# A nanobody against pyruvate kinase

Target, from Enterobacteriaceae pyruvate kinase: LPVSALTDKDRSDLDAALNAGVDWIAVSFVQRPEDVAEVKKIARGRASVMAKIEKPQAVARLGEIMEIADALMV

Starting nanobody: QVQLQESGGGLVQAGESLRLSCAASGGTFSTYTMGWFRQAPGKEREFVASISWNGALEYAMDFVKGRFTISRDNSKNTLYLQMNSLKPEDTAVYYCAAVKSRIPPVSESSFDYWGQGTQVTVSS

A model of the two together, with the target as the first chain:
């Protein structure tokens, strides 16, 4: 589920999960730094965000993703 | 209507690893977001980890920090929990759970379908 495809309901559900106190969100299929940035914005420090690097688009922009994510997984 | 069956539990010594499996049948597994919960003796059932239907988002609680990894294989209709560096406090019945939702929930009341559980006992 790319972050750019999140519906209003998806965002509300994500906010509810964060309020319940999860410590880490791992985001798979990251393509662009914006995919990670949107999750970080919603999280607002409530959880750390890990980006799973699987797509060639993400590899091409890895430096930008590394600046945003709290951790990476390959 | 999906049916869930856990396996892989057992008695292990502290520091060892176990991999739990949850086999799904009677529905389309790839449409379900999945989670693992556990219940220790005398305690409430507590969230361990959850993973979205396509694996894009995973959540985990801090108390399982880096030791437990949730994963799924939609081609085998199976959810996994890899548990490393087990401690006696991990002793519990472990339950898998499912719901049709795009975003994984963390509350047990948000999951519709439950397995019977598998016992994990970690001795010191």
């Amino acid at each position: 589920l790319p972050v750019s495809a999140l519906t209003d309901k998806d965002r509300s559900d994500l906010d509810a999960a964060l309020n319940a106190g999860v410590d880490w969100i791992a985001v798979s299929f990251v393509q662009r730094p914006e995919d990670v940035a949107e999750v970080k914005k919603i999280a607002r420090g409530r959880a750390s965000v890990m980006a799973k690097i699987e797509k060639p688009q993400a590899v091409a922009r890895l430096g930008e993703i590394m600046e945003i994510a709290d951790a990476l997984m390959v | 209507q999906v049916q869930l069956q856990e396996s892989g539990g057992g008695l292990v010594q502290a520091g060892e690893s176990l991999r739990l499996s949850c086999a799904a049948s009677g529905g389309t597994f790839s449409t379900y977001t999945m989670g693992w919960f556990r219940q220790a003796p005398g305690k409430e059932r507590e969230f361990v980890a959850s993973i979205s239907w396509n694996g894009a988002l995973e959540y985990a609680m801090d108390f399982v920090k880096g030791r437990f990894t949730i994963s799924r294989d939609n081609s085998k209709n199976t959810l996994y929990l890899q548990m490393n560096s087990l401690k006696p406090e991990d002793t519990a019945v472990y339950y898998c759970a499912a719901v049709k939702s795009r975003i994984p929930p963390v509350s047990e009341s948000s999951f519709d379908y439950w397995g019977q559980g598998t016992q994990v006992t970690v001795s010191s």

The site combined a target helix carrying D10, D13, L14, A17 and A20 with a strand from D23 to V27, followed by S28 and F29. The nanobody's CDR3 lay against the helix, while CDR2 and the adjoining framework ran along the strand. Numbering is sequential along each chain, with no antibody scheme applied.

All structures and binding effects were computed, and none was measured. Each variant was built on the current lead, initially the starting nanobody, and compared with it.

## CDR3 at the acidic helix

The prediction for I103V in CDR3 was a loss of binding. The isoleucine had packed against target D10, D13 and L14. Valine is one carbon shorter, but the variant could not be placed reliably on the target, so its contacts were unknown.

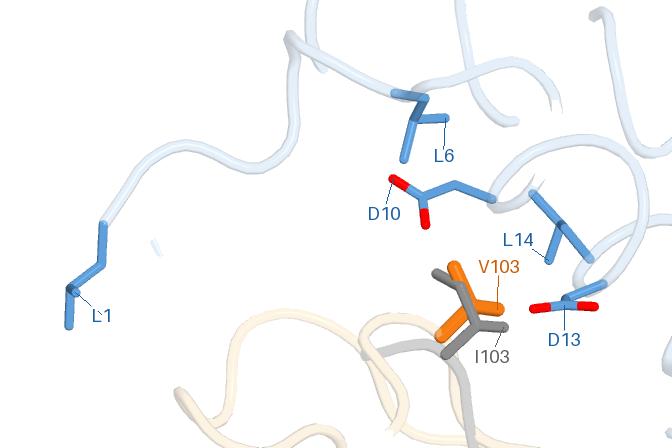
I103V near target D10, D13 and L14, with the old side chain gray, the new one orange and target residues blue. Dashes in these pictures mark polar contacts in a single prediction; the description keeps to bonds found in a majority of the models.

Introduced into the starting nanobody, R102E was predicted to loosen binding. This CDR3 arginine had packed against target L1 and D10 and formed a salt bridge with D10. No dependable complex emerged with glutamate, which would be expected to repel that aspartate.

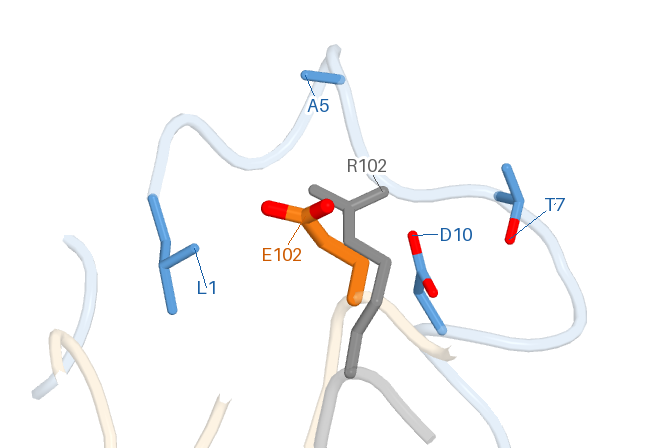
R102E with target L1, A5, T7 and D10.

The T33S/I103V variant was expected to bind far more tightly and became the current lead. Position 33 in CDR1 had no steady target contact as either residue. V103 kept the isoleucine's three partners, and framework M61 gained packing against target D23. Since I103V alone had lost ground, T33S evidently mattered in this pairing, perhaps through loop shape, though the contacts did not show how.

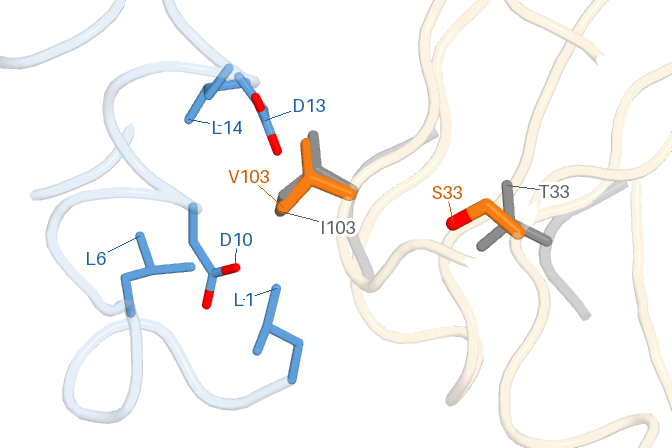
I103V and T33S, with target L6, D10, D13 and L14.

## CDR2 along the strand and its flanks

For A56L with Y59A, both in CDR2, predicted affinity improved, and both were carried forward. L56 kept the backbone hydrogen bond to target S28 and the packing on F29, while exchanging L1 for P2 and V3. Y59 had covered target L14, A17, V22 and I25, whereas alanine only grazed V22, W24 and I25. This variant alone could not assign the gain to either replacement.

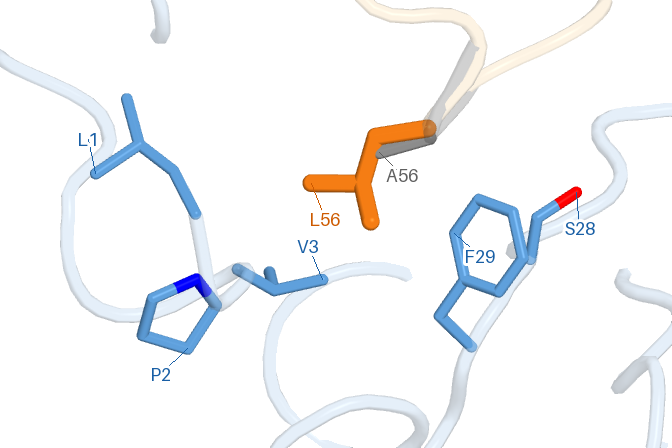
A56L with target L1, P2, V3, S28 and F29.

The computed result for A59V with S101Y was a large loss. Both replacements enlarged residues that had made only light contact, A59 with the target strand and CDR3 S101 with target D13. Crowding was plausible at either position, but there was no trustworthy model to check.

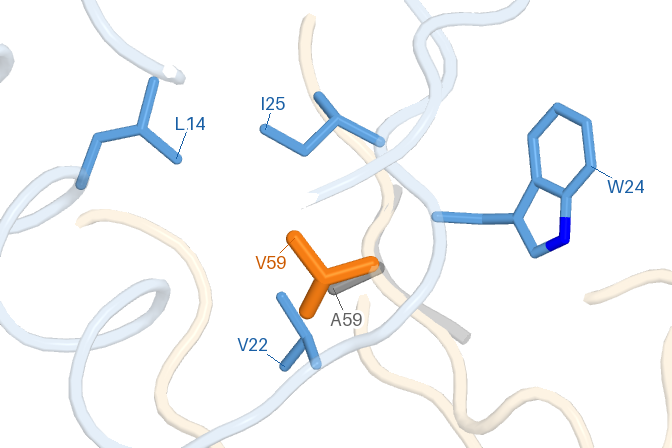
A59V with target L14, V22, W24 and I25.

Built into the current lead, G55Y and R102H were predicted to weaken binding sharply. Y55 in CDR2 kept the backbone hydrogen bond to target S28 and packed on F29, which binder L56 no longer did. H102 still packed against target D10, but a hydrogen bond took the place of the salt bridge. The lost charge pairing and the competition for F29 could each have contributed.

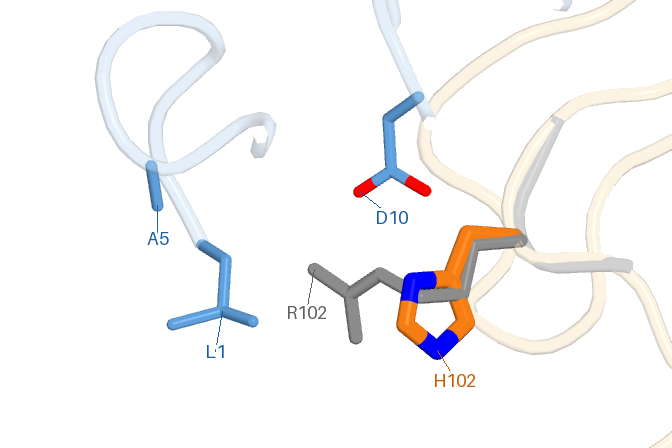
R102H with target L1, A5 and D10.

The A59Y reversion was expected to bind much less tightly than the current lead. Tyrosine recovered its packing on target L14, A17, V22 and I25, while binder M61 lost its contact with V22. This single replacement showed that alanine was preferred here despite touching less. The ring may have kept neighbouring binder residues from settling against the target.

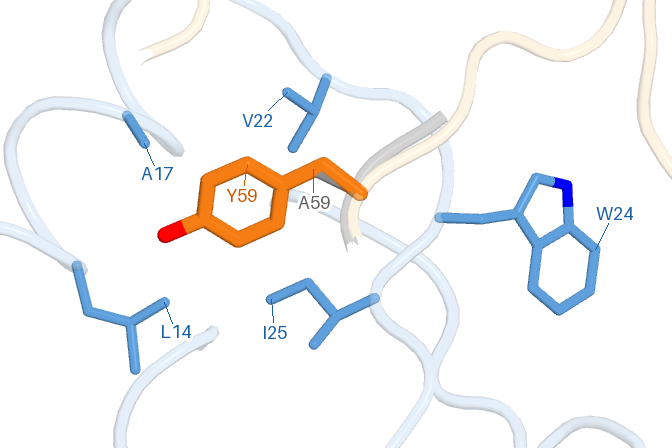
A59Y with target L14, A17, V22, W24 and I25.

With L57P and A59G in CDR2, predicted affinity was badly compromised, and no convincing complex was obtained. L57 had packed on target V27, and A59 had brushed the same strand. Proline lacks a backbone NH and glycine adds flexibility, so either might have disturbed the pairing between the two backbones.

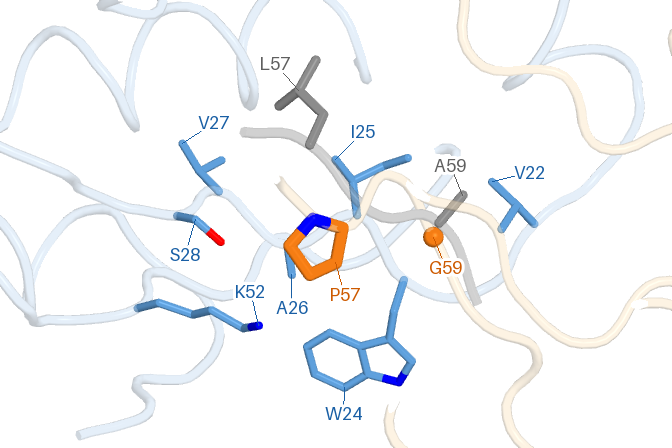
L57P and A59G, laid onto the earlier design's pose, with target V22, W24, I25, A26, V27 and K52.

## The two loops across the helix and strand

The prediction for V103I with S107N, both in CDR3, was weaker binding. In the current lead, V103 packed on target D10 and D13, and isoleucine added L14. Position 107 stayed at the fringe of target A20, while binder M61 lost its packing on V22. The extra hydrophobic contact brought no net benefit, and the two replacements could not be separated.

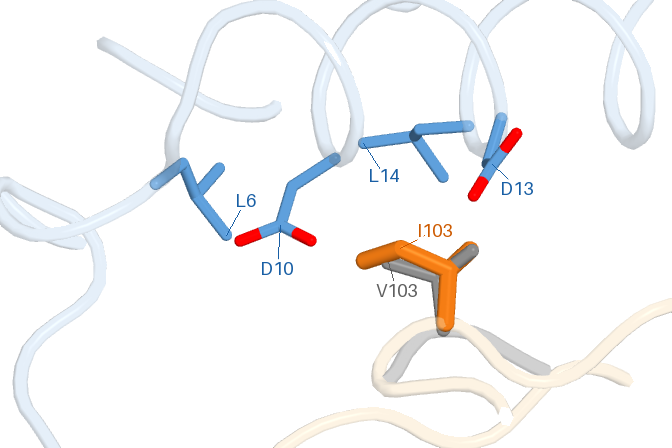
V103I with target L6, D10, D13 and L14.

Placed together in CDR2, N54F and L56Y were computed to loosen binding greatly. Position 54 went from grazing target L1 to grazing F29. Y56 retained the S28 backbone bond and packing on P2 and F29, trading V3 for L1. These modest shifts did not explain so large a loss.

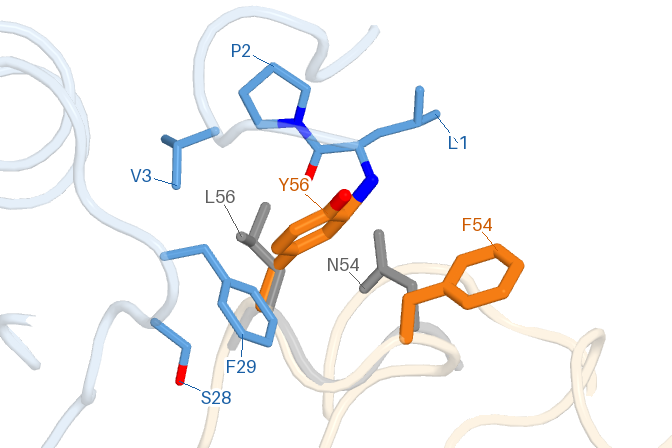
L56Y and N54F with target L1, P2, V3, S28 and F29.

The L57G/P104M variant was expected to bind far less well, and its position on the target was unresolved. Glycine removed the CDR2 side chain that had packed on target V27. Methionine replaced a proline that hardly reached target A17 but may have held CDR3 in shape. Either change could have been responsible.

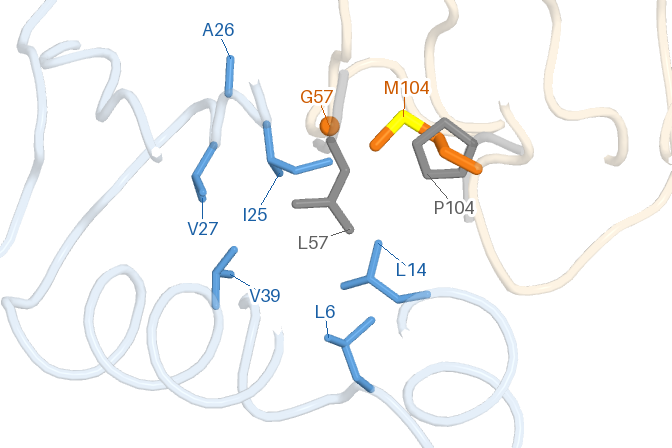
L57G and P104M, laid onto the earlier design's pose, with target L6, L14, I25, V27 and V39.

For R102Y, predicted affinity fell steeply, and no reliable binding arrangement was found. Tyrosine could offer bulk and a hydroxyl, but no positive charge for the salt bridge to target D10. Together with the glutamate and histidine variants, this suggested that the charge pairing was important.

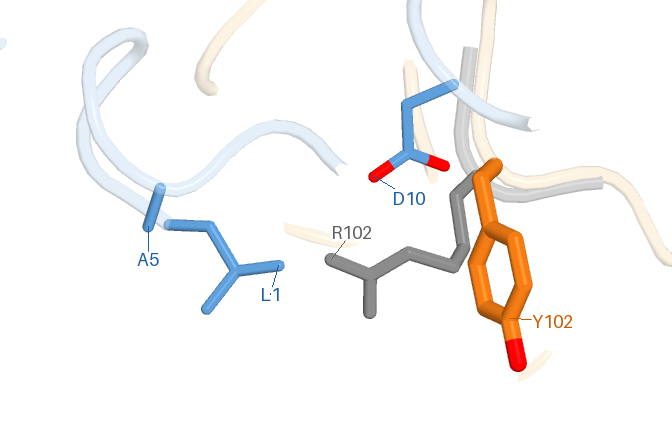
R102Y with target L1, A5 and D10.

The computed result for L56A was a gain, and this reversion entered the current lead. Alanine gave up packing on target P2 and V3 but kept the S28 backbone bond and the F29 contact, so the leucine's extra reach was apparently dispensable. The result also pointed to Y59A as the source of the earlier paired gain.

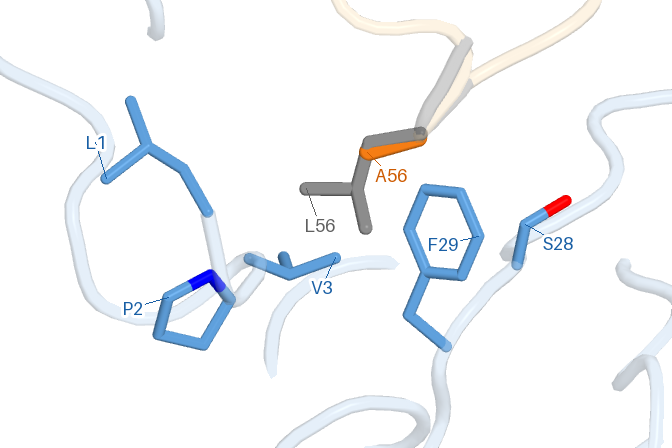
L56A with target L1, P2, V3, S28 and F29.

Added to the current lead, E58L and V106P were predicted to weaken binding severely. E58 in CDR2 had made a backbone hydrogen bond with target A26 and a salt bridge with K52, and V106 in CDR3 had packed on target A17 and V22. Leucine could not pair with the lysine, and proline may have distorted the loop. With no credible complex, both explanations remained inferences.

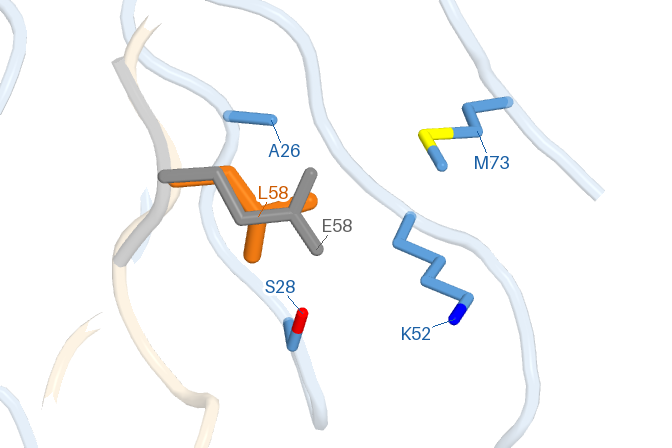
E58L with target A26, S28, K52 and M73.

The A56L/S107Y variant was expected to bind much more weakly and could not be docked with confidence. A56 had sat against target S28 and F29, and S107 at the edge of A20. Leucine had already proved less favorable than alanine at 56, yet had allowed a defined complex, so the bulky tyrosine may have added to the cost.

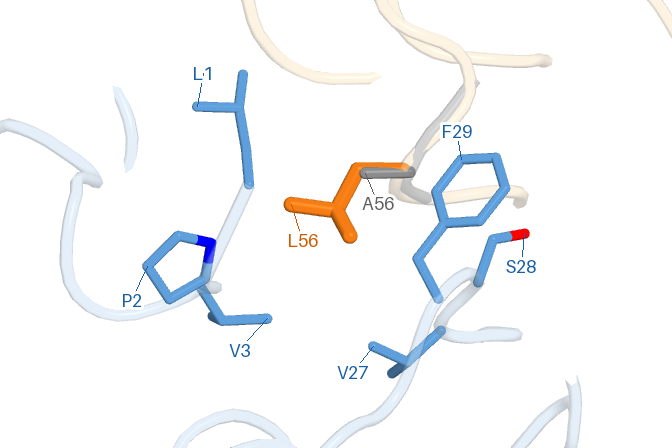
A56L with target P2, V3, V27, S28 and F29.

With N54F and S101K, predicted affinity was heavily compromised. F54 packed on target L1, which the asparagine had only brushed. K101 made no steady contact, although the serine had sat near the acidic target D13. Binder V103 gained target L14, but G55 lost its bond to S28, A56 its packing on F29 and M61 its packing on V22. The pattern suggested that CDR2 had shifted along its footprint.

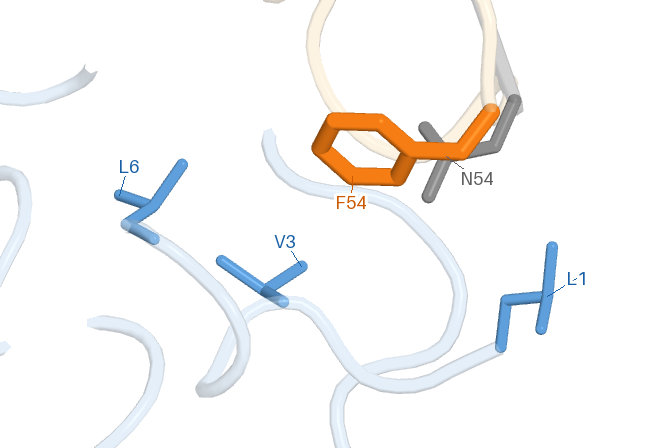
N54F with target L1, V3 and L6.

The prediction for A59L with V103Y was a large loss. A59 had lightly touched target V22, W24 and I25, and V103 had packed on D10 and D13. Larger side chains may have overfilled both spaces, although the modelled complex was too uncertain to show it.

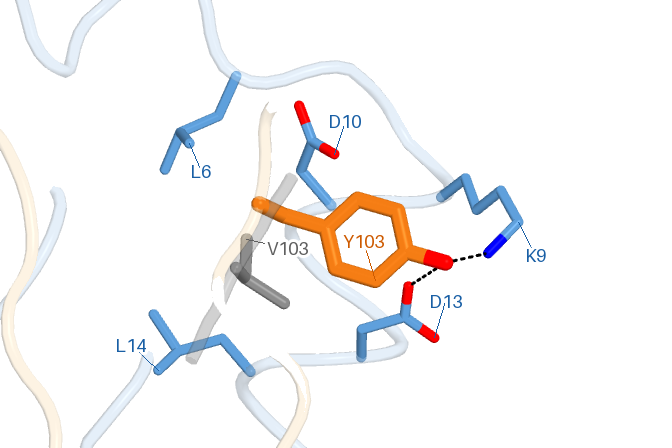
V103Y with target L6, K9, D10, D13 and L14.

## Around target A17, A20 and V22

Introduced into CDR3, P105A and S107A were predicted to tighten binding, and both joined the current lead. The two positions still only skimmed target A17 and A20, respectively. Elsewhere, binder S101 gained a hydrogen bond to target D13, V103 gained packing on L14 and V106 on A20, while G55 lost its bond to S28. The pair seemed to act indirectly, letting the loop fit the helix more closely.

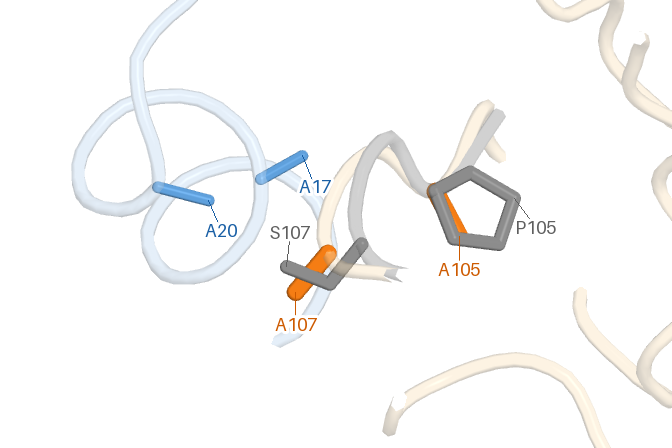
P105A and S107A with target A17 and A20.

The A59V/A105V variant was expected to bind less tightly, and the current lead was retained. V59 packed on target V22 and I25, which alanine had only grazed, while V105 remained marginal at A17. Binder S101 lost its hydrogen bond to target D13. The branched side chains may have nudged CDR3 away from its closer fit.

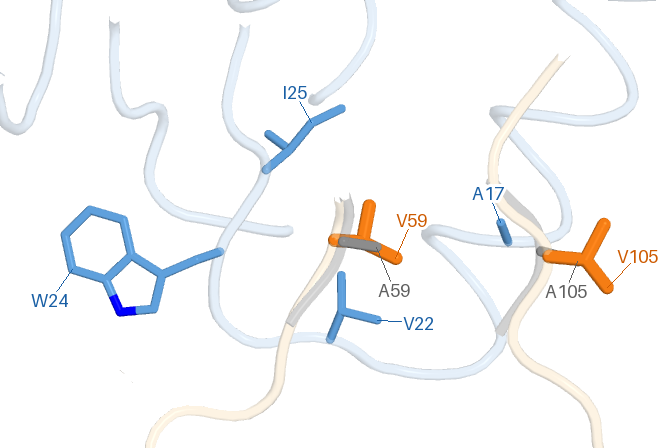
A59V and A105V with target A17, V22, W24 and I25.

## What the target wants from a binder

The best design carried T33S, Y59A, I103V, P105A and S107A. It was predicted to bind far better than the starting nanobody, with a confidently modelled interface.

Final nanobody: QVQLQESGGGLVQAGESLRLSCAASGGTFSTYSMGWFRQAPGKEREFVASISWNGALEAAMDFVKGRFTISRDNSKNTLYLQMNSLKPEDTAVYYCAAVKSRVPAVAESSFDYWGQGTQVTVSS

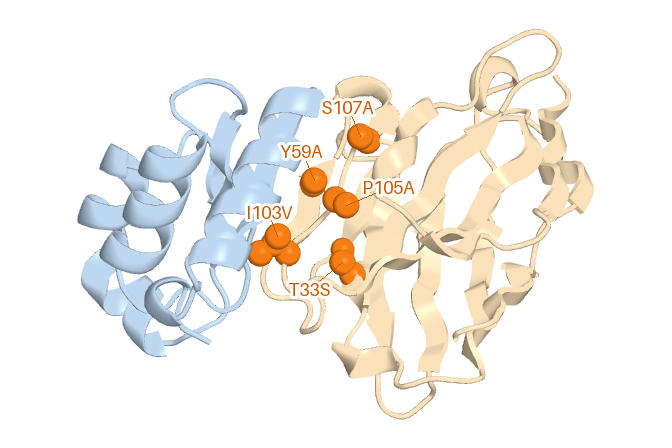
The whole final complex, with the target pale blue, the binder pale orange and side chains that differ from the start as orange spheres.

Along the strand, the predictions favored backbone pairing: binder A56 with target S28, E58 with A26, and A60 with D23 and W24. Hydrophobic L57 covered target V27, and acidic E58 paired with K52, although both were only ever replaced alongside another residue. The framework extended the interface, with M61 on target V22 and D23, and K65 on W24. D62 hydrogen-bonded to target D23 and W24 despite sharing the charge of D23.

At the helix, the predictions favored arginine at binder 102, which formed a salt bridge with target D10 and a hydrogen bond to the backbone of A5. Small, polar S101 bonded to target D13. Compact valines supplied the packing, V103 against target D10, D13 and L14, and V106 against A17, A20 and V22. V103 was favored only in designs that also carried S33.

Small residues suited the remaining positions, with alanine preferred at binder 56 and 59 and, as a pair, at 105 and 107. The predictions argued against removing the charge at 102 and against added bulk at 56 or 59. Variants that put aromatics at 54, 55, 101, 103 or 107, or proline or glycine at 57, also fared poorly, though always with a second replacement. Extra contacts at one residue often came with losses elsewhere, so the fit of the whole loop was the better guide.